Student: How can a small helical protein grip a site that mixes greasy side chains, charges and exposed loop backbone? The target is a bacterial gamma-glutamylcyclotransferase: MDGERQPSKENTAGILRLFVYGTLKRGCWNHDRFCRGVLSVEEAVVRGRLYEMPSGIPVLQVPEEDILARGTADPLADVATQARFARDLASILEPVPESATTGDCGPVYGELLTFDDPETRLPAIDRLEGFHPGGPSLYRRVLVPVKLDGAAFPAWLYAGQPARSDRLLLPFGSWPP

The starting minibinder is: MKKTREEKLKEIEERYKKLSPEDQKKFLEFIKFLIENPEFVANKVFYKRYKKPPTKKEYIDAALNLMYDMLYVLENQ

Predicted structure:
Amino acid sequence: MDGERQPSKENTAGILRLFVYGTLKRGCWNHDRFCRGVLSVEEAVVRGRLYEMPSGIPVLQVPEEDILARGTADPLADVATQARFARDLASILEPVPESATTGDCGPVYGELLTFDDPETRLPAIDRLEGFHPGGPSLYRRVLVPVKLDGAAFPAWLYAGQPARSDRLLLPFGSWPP
Amino acid sequence: MKKTREEKLKEIEERYKKLSPEDQKKFLEFIKFLIENPEFVANKVFYKRYKKPPTKKEYIDAALNLMYDMLYVLENQ
């Protein structure tokens, strides 16, 4: 036990799980300002491809089949969606089935953040990331399975559009490279 | 050999012109967003551990880099 304060049961109402792979990671310049009051920070892995934008900001592409839900303007609805998929993933004990994963998707390393204040936290982080449902956005916010300690948990993350080029690929799945 | 601001703006304009009309509209809306939200620019690029506010020139350079990012997004949909 690493001082974990995970919800004790599958009742995760009001608990936001966010997978971060960029400036919100511990030691990166947005963590202290935007993650104050985080309940836990745990190393985790998602399936995808990691790119570096021309500005040096990372962008993650995830397989479209891994997207469980898309983010909305309503943080409580999004946390309810997250909680619903947490029950669904908990009932799946199989190894990841051999899916038709095309291209070179692999492990992308980041951190799973747990918050208990989604109504204020999620809009603040959405603004930081430039995610605006219905508006111009650098990222989509999507719910995907995140692997932690051999188990899968749904978590929100900020993903890019499907890439058509490997030009800016970070082949080792971590940022900064 | 760093591109000048003028060279960056010319490249951005050339790439903008190749976007679809729908994507051109998205790009212009993103520029409006950058103008209206200077804290977004600062948080993405300049506010590192030094906590020193960027100069106007530094804001403009960061905004140009974010324009490159949006062009990349729109070109690789």

Tutor: Every structure here is computed, and every verdict on binding comes from a prediction of the interface, not a measurement.

Student: Binder loop residues Y47 and K48 only graze target W29. Does Y47G+K48G weaken predicted binding?

Tutor: No, it strengthens it, making this the incumbent, the design we build on. Both glycines hydrogen-bond to the backbone of target W29, and G47 also to that of N30. Shedding side chains probably lets the backbones meet.

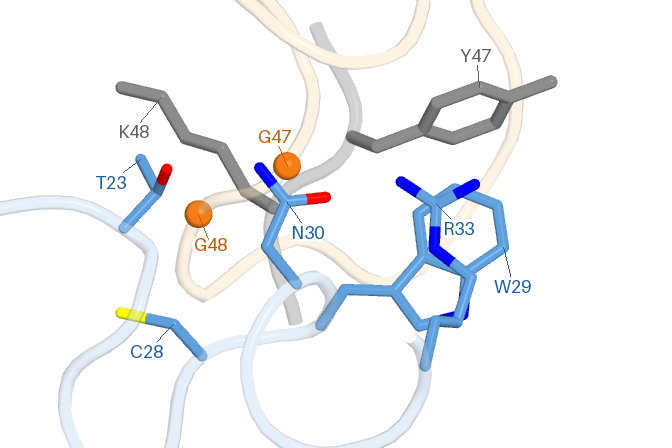
Y47G+K48G near target W29 and N30, with the old binder overlaid on the new pose: old side chains gray, replacements orange, target blue. Only one of the repeated predictions is pictured each time, with dashes for its possible hydrogen bonds; only those that persist from model to model count as bonds in the text.

Student: Binder G47 makes those bonds, Y50 grazes target W29, N65 contacts S55, and L66 skims I57 and L138. Is G47Y+Y50R+N65V+L66E a weaker or stronger partner?

Tutor: Far weaker, the prediction suggests, with no reliable pose. Losing the glycine may contribute, but four replacements obscure the cause.

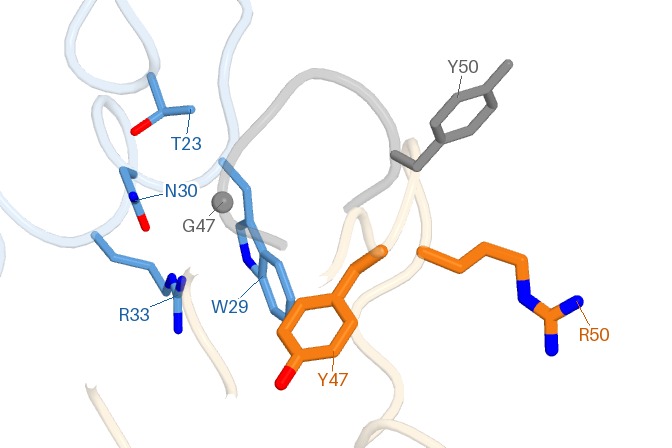
G47Y+Y50R overlaid on the earlier pose, near target W29, N30 and R33.

Student: Binder E29 touches target P136, while D69 meets M53 and L138 and hydrogen-bonds to S55. Would E29D+D69T improve on the incumbent?

Tutor: No, it is predicted to be a lateral change, and is not kept. D29 still touches target P136, and T69 retains only L138. New contacts from binder F30 and F40 may offset the lost bond.

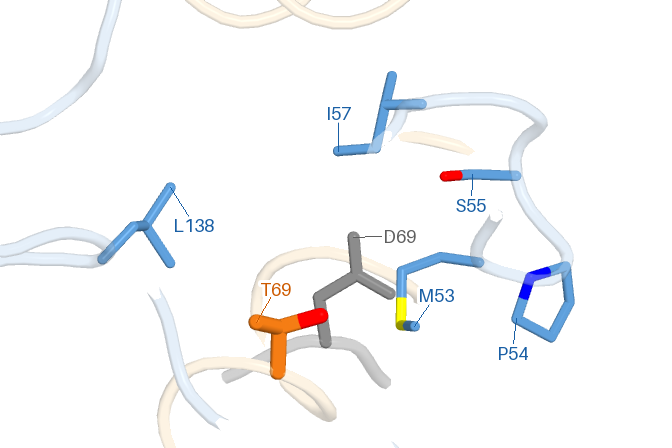
D69T near target M53, S55 and L138.

Student: Binder K51 touches target W29 and pairs with D32, K52 grazes W29, N65 meets S55, and N76 skims P162 through R164. Does K51M+K52M+N65D+N76H weaken binding?

Tutor: No, predicted binding is about unchanged, so the incumbent stays. Neither methionine holds a contact, but H76 reaches target A163 and binder Y50 settles against C28 and W29, perhaps compensating.

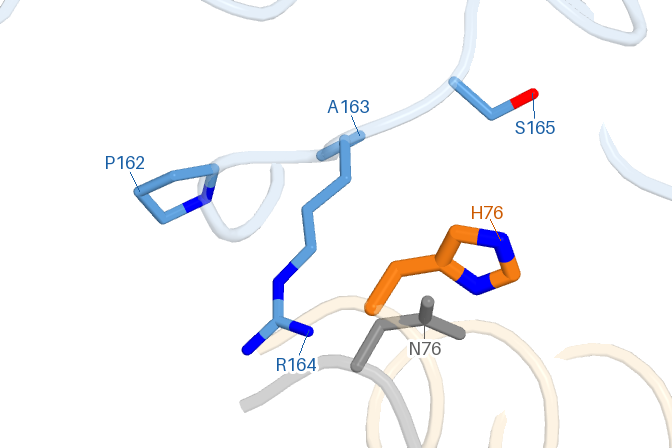
N76H near target P162, A163 and R164.

Student: Y72, in binder helix 4, contacts target M53 and hydrogen-bonds to S165. Is Y72V a weaker or stronger partner?

Tutor: Stronger, as modelled, and it becomes the incumbent. Valine rests against target M53 and P54. A compact hydrophobe seems to suit that nonpolar patch enough to outweigh the lost bond.

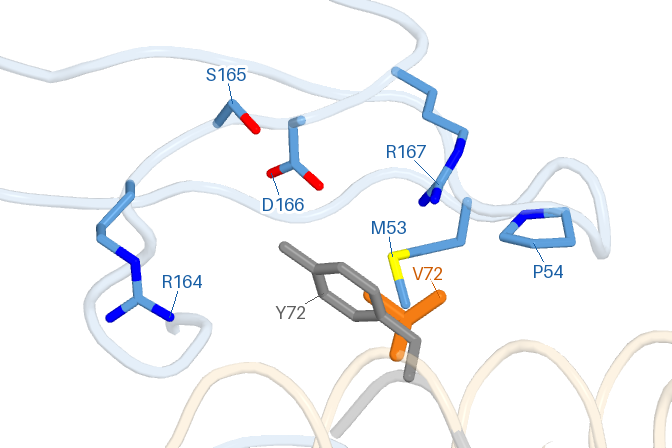
Y72V near target M53, P54 and S165.

Student: On the same helix, L66 now touches target S55. Would switching to L66Y improve our hit?

Tutor: No, a large predicted setback. Tyrosine reaches target I57 and L138, while binder F30, F40 and N65 each lose a contact. The bigger ring may disturb its neighbours' fit.

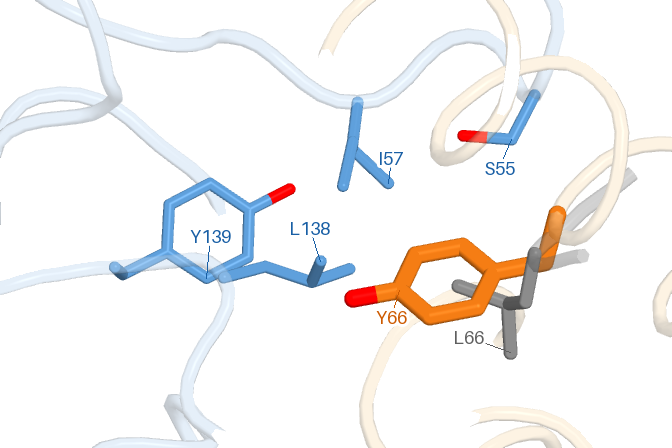
L66Y near target S55, I57 and L138.

Student: Binder M70 lies against target P136 and S137. Does M70I make a weaker binder?

Tutor: No, computed binding is much the same, and methionine stays. Isoleucine touches target P136 and L138, apparently an even trade of greasy contacts.

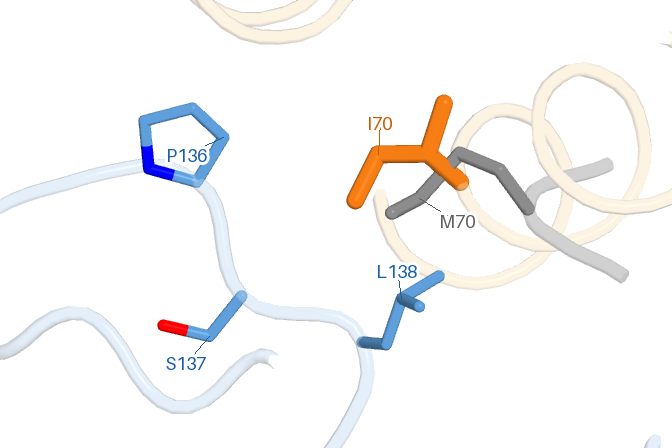
M70I near target P136, S137 and L138.

Student: In binder helix 3, N43 hydrogen-bonds to target N30 and R33, K44 bonds to E129 and Y139, and F46 grazes W29. Binder R49 has no steady partner. Is N43M+K44Y+F46V+R49A weaker or stronger?

Tutor: Far weaker in the prediction, which cannot place it reliably. Losing the side-chain hydrogen bonds and K44's salt bridge is a plausible cause, though no replacement is isolated.

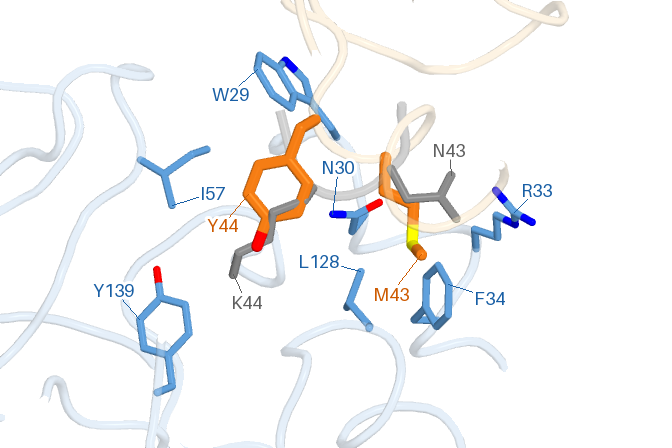
N43M+K44Y near target N30, R33 and Y139.

Student: Given how lightly binder F46 touches target W29, would F46D alone be an improvement?

Tutor: No, a large setback is predicted. D46 skims target S55, binder G47 bonds to that residue's backbone, and N43 loses its bond to target N30. The phenylalanine may help hold this stretch of binder in shape.

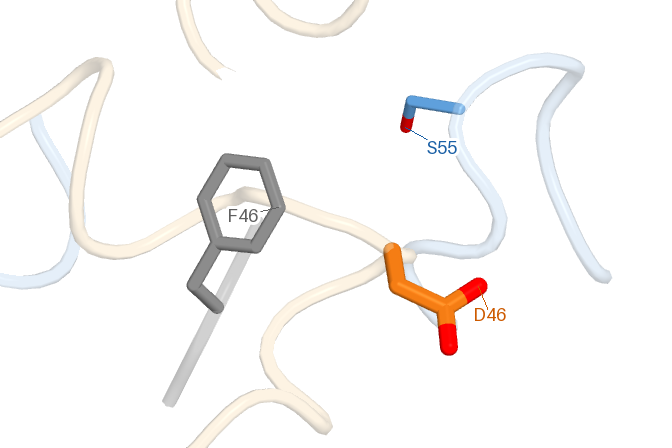
F46D near target S55, with the old binder overlaid on the new pose.

Student: Along binder helix 4, N65 touches target P54 and S55, Y68 touches P54, D69 bonds to S55, and M70 meets P136 and S137. Does N65G+Y68L+D69S+M70I weaken binding?

Tutor: Yes, greatly, by prediction. S69 still bonds to target S55, L68 keeps P54, and I70 meets L138, but G65 hardly reaches the target. Glycine might also loosen the helix; the contacts alone explain little.

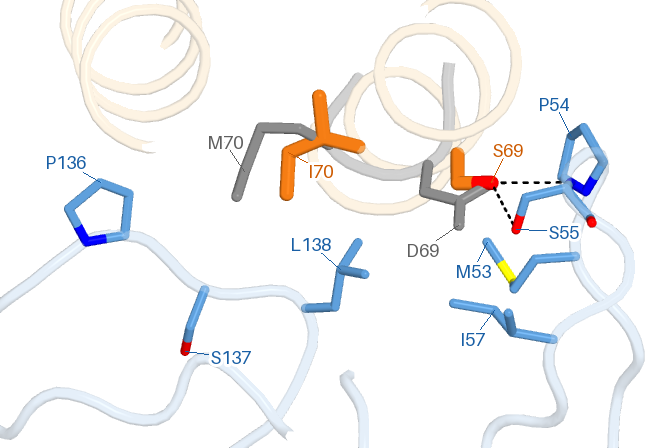
D69S+M70I near target M53, S55 and L138.

Student: Binder K26 skims target P136, and D69 holds M53 and S55. Is K26G+D69P a weaker or stronger partner?

Tutor: Much weaker, it appears from the model. The pose shifts, and P69 touches target L138 without bonding to S55. Both replacements tend to destabilize helices, which may explain why this fares worse than the design containing D69T.

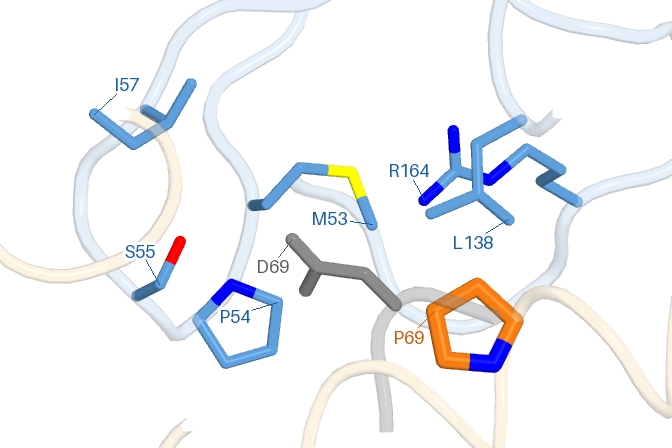
D69P near target M53, S55 and L138.

Student: Binder N43 bonds to target N30 and R33 and touches F34. Would N43R improve on the incumbent?

Tutor: No, it is a major computed setback. Arginine touches more of the target, adding W29 and L128, but puts a positive charge beside target R33. Repulsion probably replaces a favorable hydrogen bond.

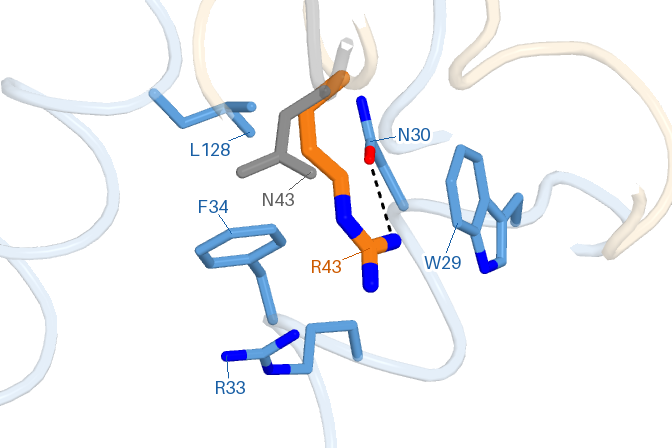
N43R near target N30, R33 and F34.

Student: F33, in binder helix 2, leans on target H132. Does F33R weaken binding?

Tutor: Yes, predicted binding is weaker. Arginine finds no lasting contact, and binder F40 loses target L138. The flat ring likely suits the histidine better than a flexible, charged chain does.

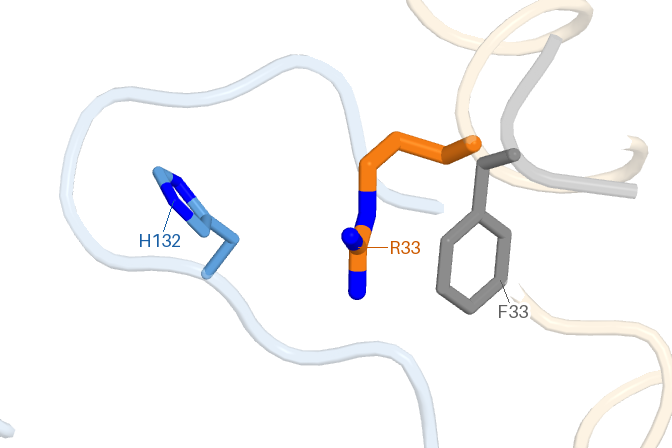
F33R near target H132.

Student: Binder loop residue K51 has no steady contact in the incumbent. Is K51A weaker or stronger?

Tutor: Stronger, by prediction, and it is carried forward. Alanine nestles against target W29, whose ring may accommodate a small nonpolar group more readily here.

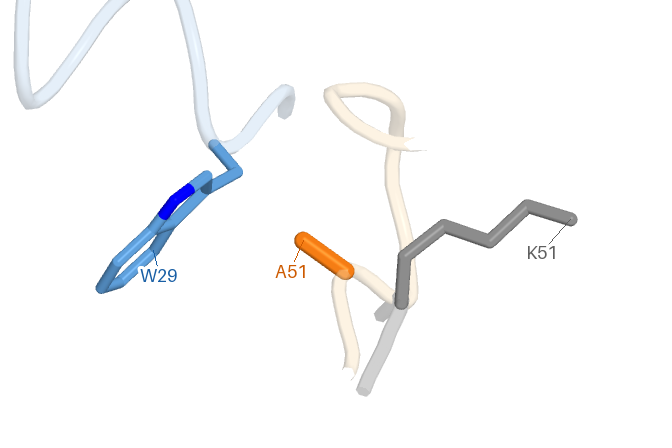
K51A near target W29.

Student: Binder G47 still bonds to the backbone of target W29 and N30. Would G47Y alone improve our hit?

Tutor: No, predicted binding falls sharply. Tyrosine has no stable contact, and neighbouring G48 loses its bond to target W29 too. This suggests that the close approach depends on glycine's size or backbone freedom.

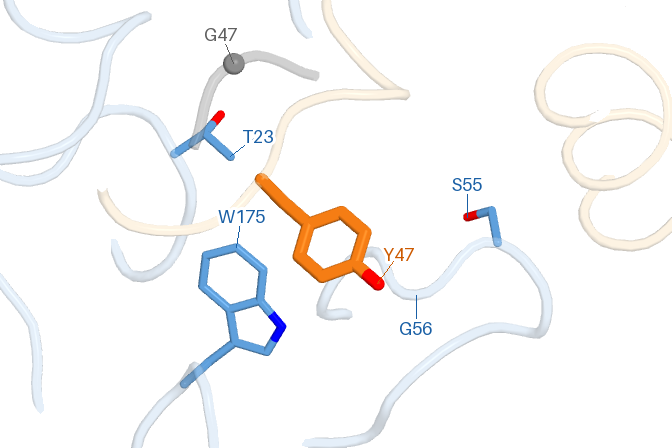
G47Y near target T23, S55, G56 and W175, with the old binder overlaid on the new pose.

Student: Binder F30 touches target P136 and L138, A42 has no steady partner, Y68 meets P54, and M70 meets P136 and S137. Does F30Q+A42V+Y68L+M70I weaken binding?

Tutor: No, it is predicted to bind more strongly and becomes the incumbent. Q30 and I70 contact target L138, L68 keeps P54, and V42 stays unengaged. Binder Y50 gains target C28 and W29. M70I alone is about neutral in an earlier design, and no single replacement can take the credit.

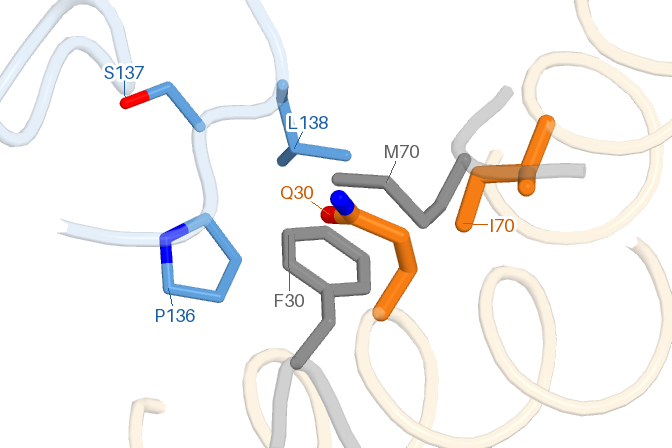
F30Q+M70I near target P136, S137 and L138.

Student: Binder Q30 touches target L138, Y50 covers C28 and W29 and bonds to D32, N65 meets P54 and S55, and L68 meets P54. Is Q30K+Y50M+N65R+L68Y weaker or stronger?

Tutor: Far weaker, as computed. K30 and Y68 keep their partners and R65 bonds to the backbone of target S55, but M50 disengages and G47 loses its backbone bonds. Release of that loop may be the cause, whichever replacement triggers it.

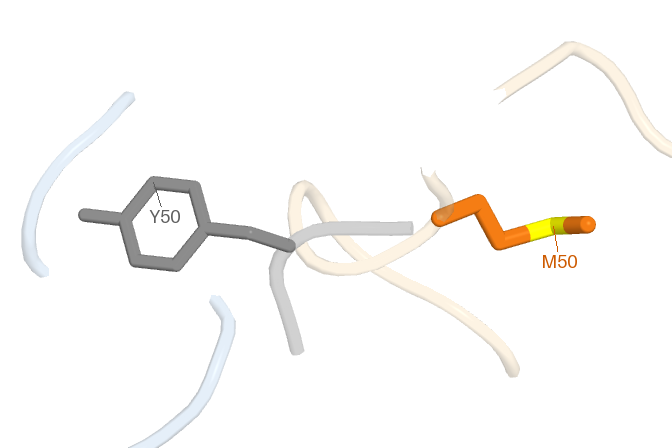
Y50M, with the old binder overlaid on the new pose and no target residue close enough to draw.

Student: Which design is best overall?

Tutor: The one carrying F30Q+A42V+Y47G+K48G+K51A+Y68L+M70I+Y72V. Its interface is modelled confidently, and it is predicted to bind far better than the start: MKKTREEKLKEIEERYKKLSPEDQKKFLEQIKFLIENPEFVVNKVFGGRYAKPPTKKEYIDAALNLMLDILVVLENQ

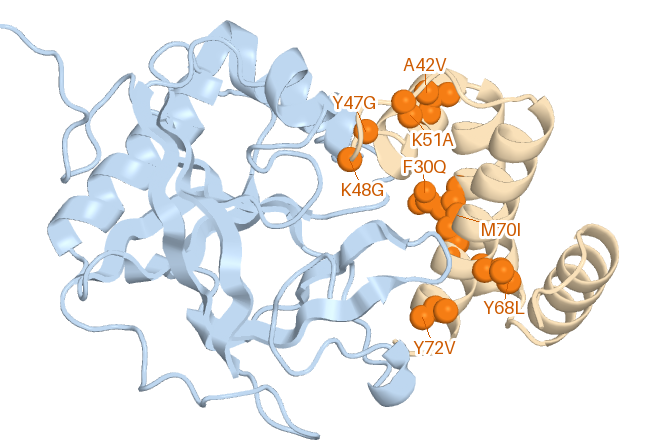
The final complex, with the target pale blue, the binder pale orange and side chains that differ from the start as orange spheres.

Student: So what does this target want from a binder?

Tutor: The predictions favor a loop that lies close against target W29 and N30, with glycine at binder positions 47 and 48 and alanine at 51. Of the two glycines, only G47 has support from a single replacement. The best design also uses binder Y50 to bond to target D32, neutral N43 beside target R33, and positive K44 against target E129.

Elsewhere they favor phenylalanine at binder position 33 against target H132, and compact valine at 72 against target M53 and P54. Binder F40 and I70 cover target L138, though methionine also serves at 70. Binder D69 bonds to target S55, a bond that one design loses at little net cost.

They disfavor tyrosine at binder positions 47 and 66, arginine at 33 and 43, aspartate at 46, and possibly glycine or proline within the helices.